Scientist: The target is 7,8-dihydroneopterin aldolase from Flavobacteriaceae, with this sequence: MGKIILKNVRCYSFHGCLKEESIVGSDYLVNLKVWGDLKKSASSDELADTIDYVLLNHIIKTEMSKPSKLLETVAQRINEKIFQKEPRVTKSVVTITKVCPPINGDVEGVSVKLKKKRDSKF

The starting minibinder is: SSPLAERTKREIREKIEKAEREGKAYLAWYYLLALVVKAYRESGSRRMARELVRLTRRELEKKLRETGNIDFKYALKNFKYHPERALENQ

The predicted pose of the binder on its target:
């Protein structure tokens, strides 16, 4: 069992409940960890046998480009699309961080983290 | 200077005062940036938008000097990098 990590995928997106957020947007960082069996691809050295991180990056970019009020809504879409498009993934953890969020206070970021397992009920 | 630019400048000044009265000085930078972005979308003028960014920075600096309210210092910190990102992504 192995893991593929995409670290700090940079997105500029228009999520949020504050009406100005749909106008101004924000910088986001998306962190993704996916688990699956990498033994076959480690032996074959074939792209067809691995969990394709180019596809994972594309899923992140695509879903982050669709505005939503809540970050957990986007995080859920990302996890669902990963499981739909890559059957080899057995677990996925996505963390979405809104950088310098527009809240009253000096806050560097706010994060939402969601986990999905193929055998998990929740 | 265009009527849009002059109207936006007045809105910026008014919004800073309002944000302070409401205890939202930390958020002033974001509200003000929304005004700049709206003016940019309406005009298509990057030059005018950048002039409005410079005005906004000056007005926040003035409020910090006049009031000593640390919230304007942190508003300026957030405003430092966000205008270029917002304008680039319109």
């Amino acid at each position: 069992m192995g893991k593929i990590i995409l670290k700090n995928v940079r997105c500029y997106s228009f999520h949020g409940c504050l009406k100005e957020e749909s106008i101004v947007g924000s910088d986001y960082l998306v962190n993704l960890k996916v688990w699956g069996d990498l033994k076959k691809s480690a032996s074959s050295d074939e792209l067809a046998d691995t969990i394709d991180y180019v596809l994972l990056n594309h899923i992140i970019k695509t879903e982050m480009s669709k505005p939503s009020k809540l970050l957990e809504t986007v995080a859920q879409r990302i996890n669902e699309k990963i499981f739909q498009k890559e059957p080899r993934v057995t677990k996925s953890v996505v963390t979405i961080t809104k950088v310098c969020p527009p809240i009253n206070g000096d806050v560097e970021g706010v994060s939402v983290k969601l986990k999905k397992k193929r055998d998990s009920k929740f | 200077s265009s009527p849009l630019a002059e109207r936006t400048k007045r809105e910026i000044r008014e919004k800073i005062e309002k944000a302070e009265r409401e205890g939202k000085a930390y958020l002033a930078w974001y509200y003000l940036l929304a005004l700049v972005v709206k003016a940019y979308r309406e005009s298509g003028s990057r030059r005018m938008a950048r002039e409005l960014v410079r005005l906004t920075r000056r007005e926040l600096e003035k409020k910090l000097r006049e009031t000593g309210n640390i919230d304007f210092k942190y508003a300026l910190k957030n405003f430092k990098y966000h205008p270029e990102r917002a304008l680039e992504n319109q």

Colleague: All structures and changes in binding discussed here are computed predictions, not measurements.

Scientist: Can you tell me whether A34I damages the binder's interface with the target?

Colleague: Yes, predicted binding suffers badly. Ala34, on binder helix 2, sits against the target's Glu20. Isoleucine also reaches target Val24, but the binder's Tyr30 loses target Glu21 and a hydrogen bond to the Gly25 backbone, while binder Tyr31 leaves Glu20. The branched side chain probably crowds this spot. The starting design remains the parent sequence.

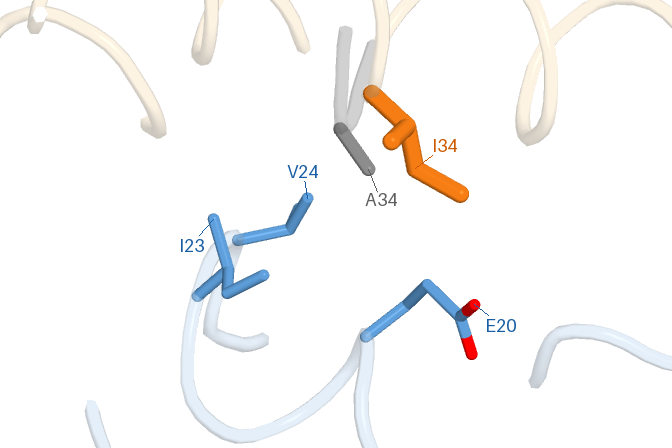
A34I beside target Glu20, Ile23 and Val24, with the old side chain gray, the new one orange and target residues blue. Dashes in these pictures mark polar contacts in a single prediction; the text follows the consensus of the predictions, so the two can differ.

Scientist: Give a verdict on A34I together with A86Y: tighter, looser, or the same binding?

Colleague: Much looser, by prediction. Ile34 meets target Glu20 and Ile23, and Tyr86 on helix 4 rests on target Val24, which alanine only grazed. Binder Tyr81 and Arg85 gain contact with target Asp27, but Val37 and Lys38 come off target Ile23, and Tyr30 again loses its hydrogen bond. Nothing gained appears to offset the isoleucine.

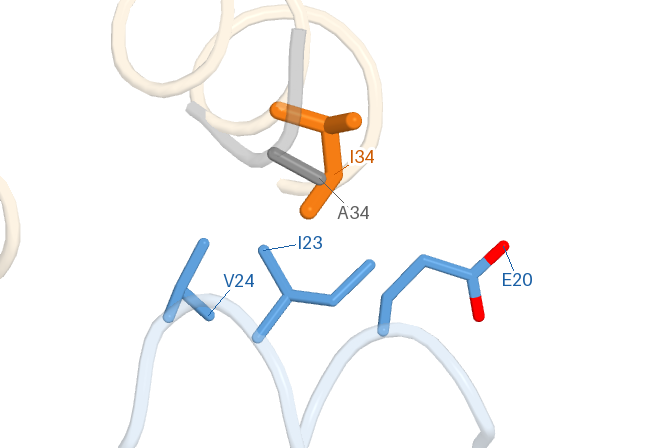
A34I with target Glu20, Ile23 and Val24.

Scientist: How do L32A and D71Q affect the thermodynamic favourability of binding?

Colleague: It is predicted to go up, and this variant becomes the parent sequence. Position 32 has no lasting target contact before or after. Neither does Asp71, but Gln71 reaches target Asn104, as binder Tyr74 now does too. Binder Asn78 also settles against target Cys100 and hydrogen-bonds to the Pro101 backbone. A longer, neutral side chain may help seat helix 4 along this target loop, though the two mutations' effects cannot be separated.

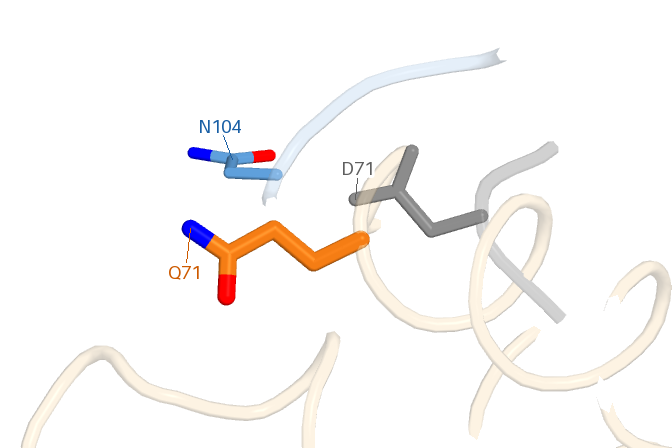
D71Q with target Asn104.

Scientist: Do Y81M and R85Y harm the interface?

Colleague: Yes, binding is expected to suffer. Met81 lies against target Cys100, which tyrosine only brushed. Tyr85 keeps target Tyr12 and hydrogen-bonds to target Arg10, but gives up arginine's salt bridge to target Asp27. Binder Trp29 also leaves target Pro102, and Lys38 and Arg41 release target Ile23. The missing charge pair is a plausible part of the cost.

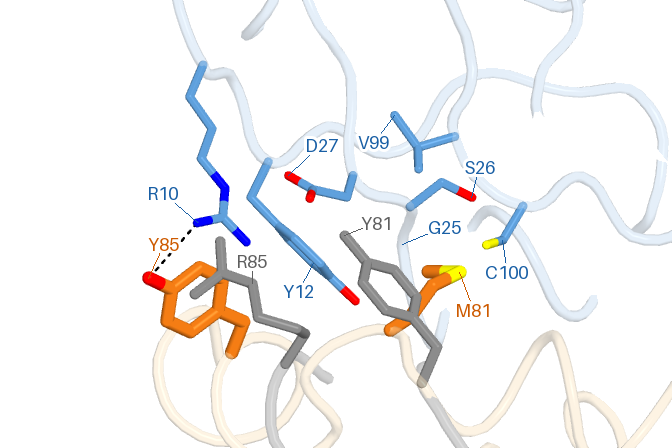
R85Y and Y81M with target residues including Arg10, Tyr12, Asp27 and Cys100.

Scientist: Tighter, looser or the same with L33K and Y81F?

Colleague: Looser, in the prediction. Lys33 keeps leucine's contact with target Val24, which binder Phe81 and Ala86 now touch too. However, binder Tyr30 loses its hydrogen bond, Trp29 loses target Pro102, and Lys38 loses target Ile23. Placing a charge against a nonpolar valine may be costly, although Phe81 could also contribute.

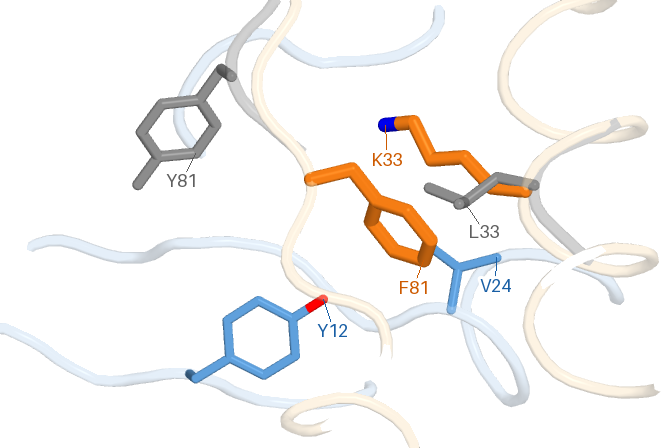
Y81F and L33K with target Tyr12 and Val24, the old binder overlaid on the new pose.

Scientist: What happens to the favourability of binding with Y74L and H82Q?

Colleague: It is computed to stay about the same, so neither is kept. Leu74 covers target Asn104, Gly105 and Asp106 as tyrosine did. Gln82 stays against target Cys100 without histidine's hydrogen bond to its backbone, and binder Asn78 loses its bond to target Pro101. Covering this loop may matter more than those particular bonds.

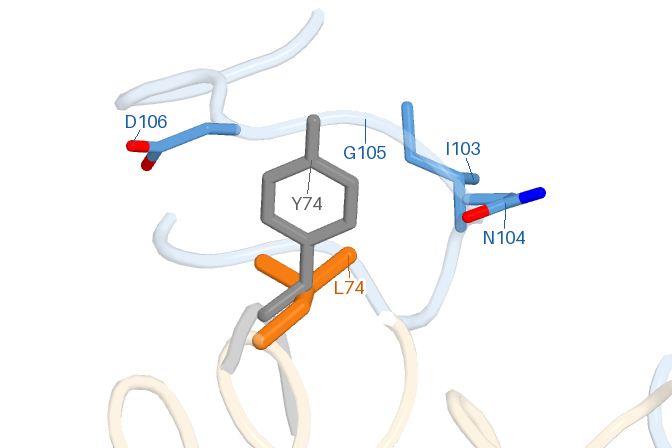
Y74L with target Ile103, Asn104, Gly105 and Asp106.

Scientist: Would Y30D with R85I damage the interface?

Colleague: Yes, modelled binding weakens. Tyr30 spans target Glu20, Glu21, Val24 and Pro102 and bonds to the Gly25 backbone, whereas Asp30 touches only target Leu18. Ile85 keeps target Tyr12 but cannot pair with Asp27. A short acid seems ill suited to a partly nonpolar patch edged by glutamates, and the lost salt bridge may add to the penalty.

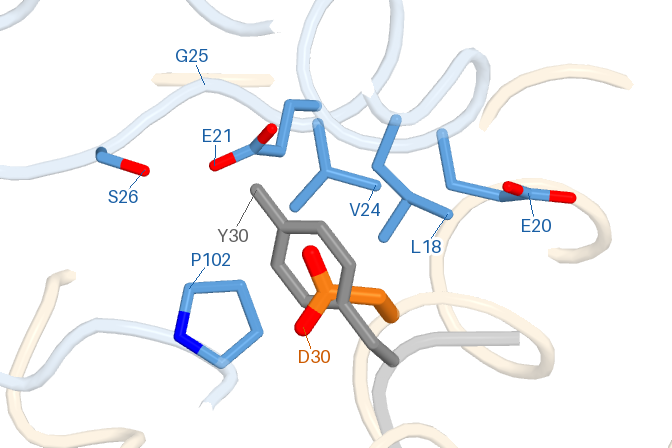
Y30D with target residues including Leu18, Glu20, Val24 and Pro102.

Scientist: What is your verdict on Y81L plus N89V?

Colleague: Looser binding is predicted. Leu81 makes fuller contact with target Cys100 than tyrosine did, and Val89 takes over asparagine's contact with target Tyr12. Meanwhile, binder Lys38 loses target Ile23, and Arg85 fits less closely against target Asp27. These indirect losses may matter, since the mutated residues' own contacts do not explain the drop.

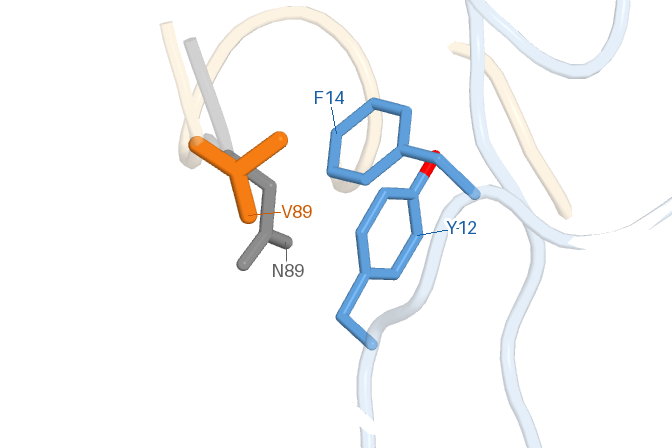
N89V with target Tyr12 and Phe14.

Scientist: How does R41K affect the thermodynamics of binding?

Colleague: Predicted favourability is essentially unaffected. Arg41 hydrogen-bonds to the backbone of target Ile23, while the shorter lysine keeps the charge but finds no stable partner on the target. That bond appears dispensable on its own. With no gain, the parent sequence keeps arginine.

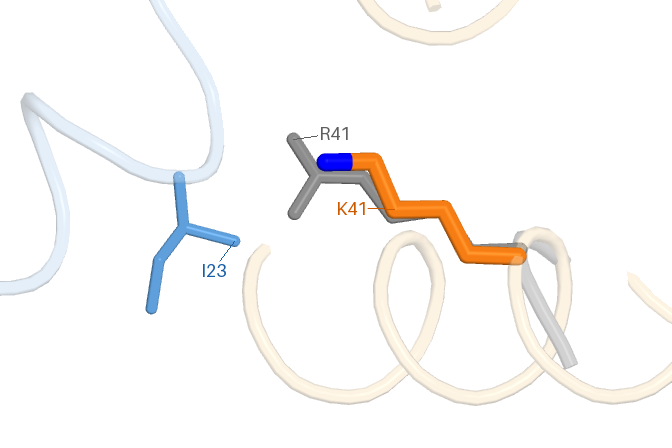
R41K with target Ile23.

Scientist: Can you say whether V37F and N78V hurt the interface?

Colleague: Yes, binding suffers in the prediction. Val37 rests on target Ile23, but the larger phenylalanine meets Val24 instead, and binder Lys38 and Arg41 also lose Ile23, though Gln90 gains a bond to its backbone. Val78 still touches target Cys100, but its side chain cannot hydrogen-bond to Pro101. Bulk at 37 may unsettle helix 2, although neither mutation is seen alone.

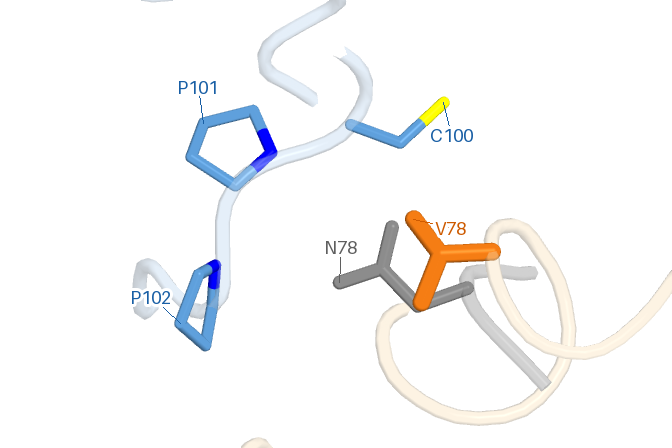
N78V with target Cys100, Pro101 and Pro102.

Scientist: Is binding tighter, looser or the same with N89H?

Colleague: About the same, as modelled. Histidine lies against target Tyr12 just as asparagine does. Nearby, binder His82 trades target Cys100 for contact with Ser26 and a hydrogen bond to the Gly25 backbone. The exchange looks roughly even, and the mutation is not carried forward.

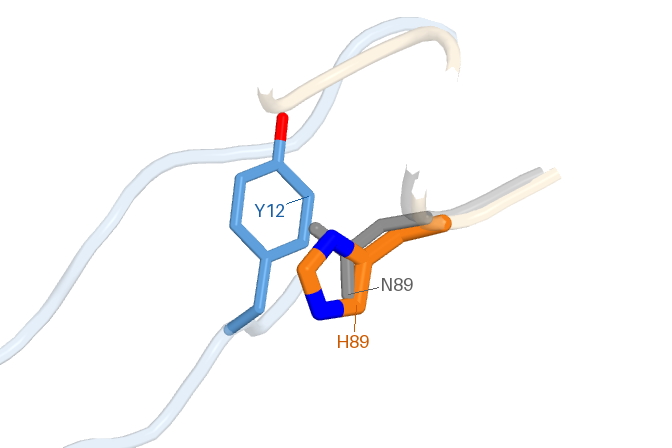
N89H with target Tyr12.

Scientist: How does favourability respond to Y31E and N78T?

Colleague: It is predicted to change little. Glu31 keeps tyrosine's contact with target Glu20, although this brings like charges close. Thr78 stays on target Cys100 without asparagine's bond to the Pro101 backbone. Both changes look unhelpful, and the contacts do not show why they are tolerated. The parent sequence stands.

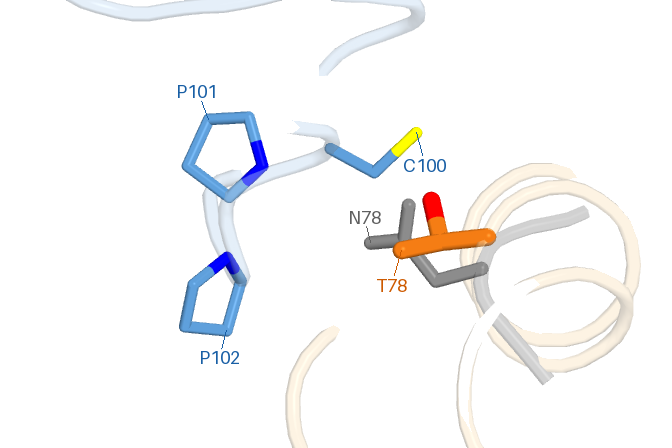
N78T with target Cys100, Pro101 and Pro102.

Scientist: Does Y74Q damage the interface?

Colleague: No, binding is expected to hold, with no gain to carry forward. Tyr74 lies across target Asn104, Gly105 and Asp106, whereas glutamine touches just Gly105 and hydrogen-bonds to its backbone. Binder Gln71 and Asn78 lose links to that loop, and His82 shifts toward target Gly25 and Ser26. The new polar contacts may make up for the lost coverage.

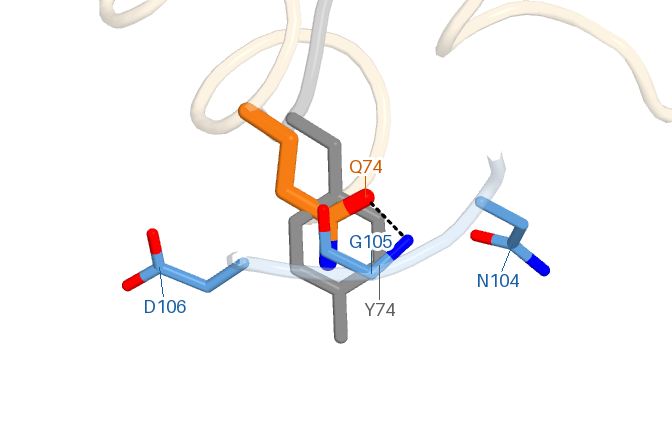
Y74Q with target Asn104, Gly105 and Asp106.

Scientist: Give me a verdict on Q90F.

Colleague: Far looser, according to the prediction. Gln90, the binder's last residue, only skims target Ile23 and Val24, and phenylalanine makes no lasting contact. Binder Lys38 and Arg41 lose Ile23, and His82 loses its bond to target Cys100. A large nonpolar ring without a partner offers little, but these contacts do not explain so large a drop.

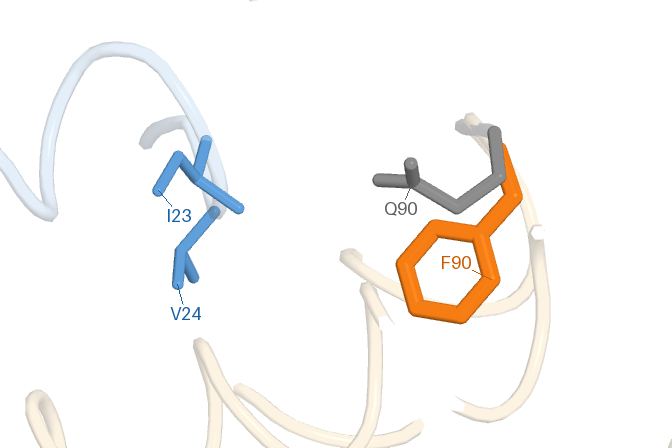
Q90F with target Ile23 and Val24.

Scientist: What does V37E do to the favourability of binding?

Colleague: The computed favourability goes down. Glutamate still touches target Ile23, but replaces a nonpolar pairing with a charge beside a hydrocarbon side chain. Binder Lys38 and Arg41 lose Ile23 as well. Taken with the Phe37 variant, this suggests that the position suits something both compact and nonpolar.

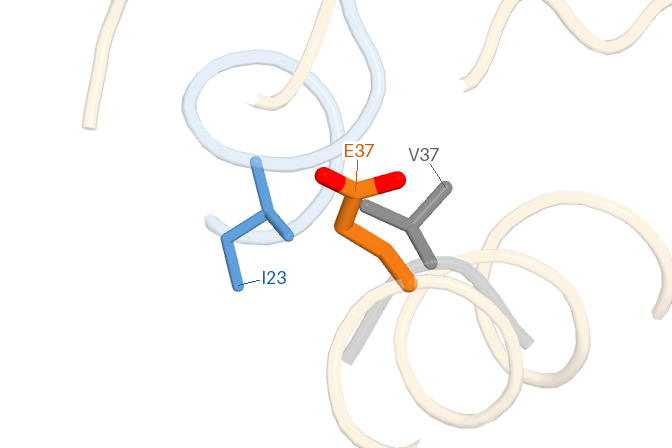
V37E with target Ile23.

Scientist: Would you be able to tell me whether Y30L damages the interface?

Colleague: No, it is predicted to benefit binding, and it joins L32A and D71Q in the parent sequence. Leucine keeps target Glu20, Val24 and Pro102 and adds Leu18, while giving up Glu21 and the hydrogen bond to the Gly25 backbone. Nonpolar fit seems to count for more here than that bond. Aspartate also reached Leu18, but it is charged and lost the rest of the patch.

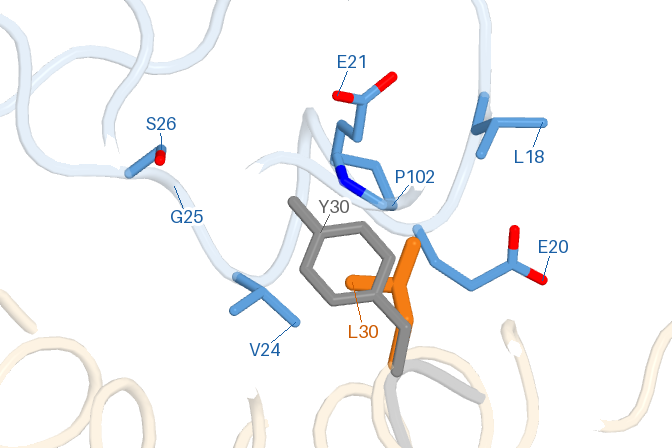
Y30L with target residues including Leu18, Glu20, Val24, Gly25 and Pro102.

Scientist: And Y26V with L30K: tighter, looser or the same?

Colleague: Much looser in the model, so both are dropped. Tyr26 covers target Pro102, Ile103 and Asn104, while valine reaches only Asn104. Lys30 keeps target Glu20 and hydrogen-bonds to target Ser26, but abandons Leu18, Val24 and Pro102. Binder Leu27, Trp29 and Gln71 lose contacts too, and Lys38 approaches the like-charged target Lys19. Lost nonpolar contact is the likely cause, and both mutations may contribute.

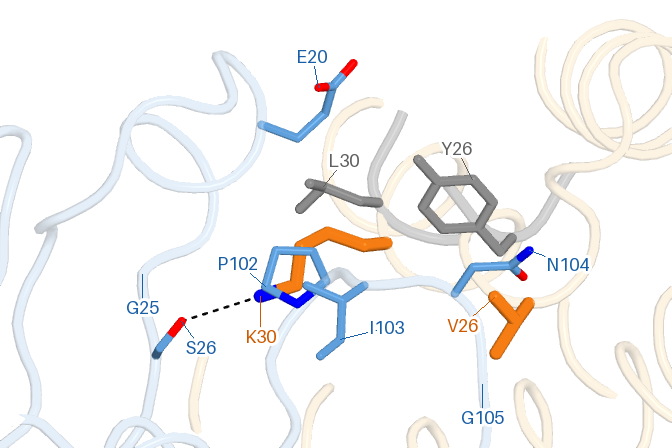
L30K and Y26V with target residues including Glu20, Ser26, Pro102, Ile103 and Asn104.

Scientist: How is the favourability of binding affected by Y81W?

Colleague: It is essentially unchanged in the prediction, so tyrosine stays. In the current parent sequence, Tyr81 lies against target Asp27, Val99 and Cys100 and hydrogen-bonds to Asp27. Tryptophan preserves that bond and the contacts with Val99 and Cys100. Each offers an aromatic face and a hydrogen-bond donor, which probably makes them interchangeable here.

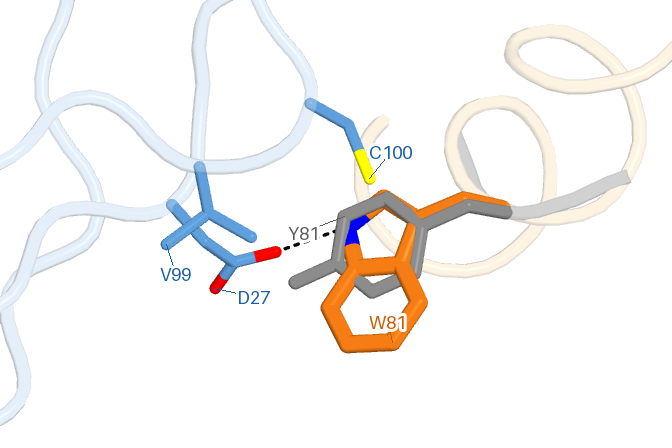
Y81W with target Asp27, Val99 and Cys100.

Scientist: Which design comes out best overall?

Colleague: The one carrying Y30L, L32A and D71Q. Its predicted binding is far better than that of the starting design, and its interface is modelled with confidence. Its sequence is: SSPLAERTKREIREKIEKAEREGKAYLAWLYALALVVKAYRESGSRRMARELVRLTRRELEKKLRETGNIQFKYALKNFKYHPERALENQ

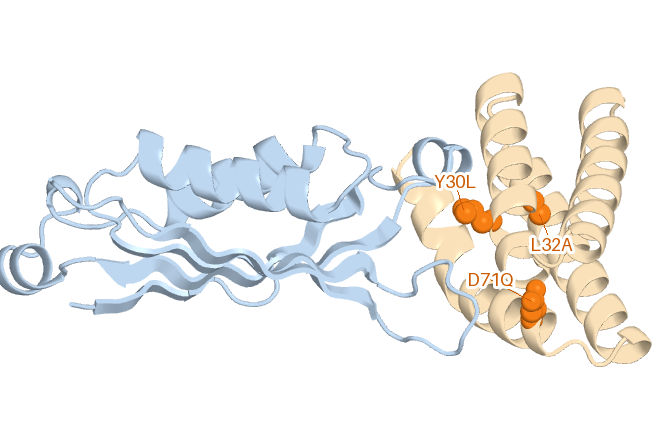
The whole final complex, with the target pale blue, the binder pale orange and side chains that differ from the start as orange spheres.

Scientist: So what does this target want from a binder?

Colleague: The predictions favour a closely fitting, largely nonpolar face on helix 2. Leucine at 30 joins target Leu18, Val24 and Pro102, while binder Tyr26, Leu27 and Trp29 cover the loop around Pro102. Binder Leu33, a small Ala34 and a compact Val37 fit the target helix bearing Ile23 and Val24.

On helix 4 they favour a more polar face. Binder Gln71, Tyr74, Asn78 and His82 follow the target loop from Cys100 to Asp106, and Lys77 and Arg85 pair with target Asp106 and Asp27, respectively. An aromatic hydrogen-bond donor suits position 81. Binder positions 31, 41, 74, 78, 82 and 89 tolerate some substitution.

The predictions argue against isoleucine's bulk at 34, an acid at 37 and phenylalanine at 90. Less directly, because the evidence comes from paired mutations, they disfavour charge at 30 or 33, a small residue at 26, bulk at 37 and the loss of Arg85. Overall, they reward a snug nonpolar fit more consistently than any single hydrogen bond.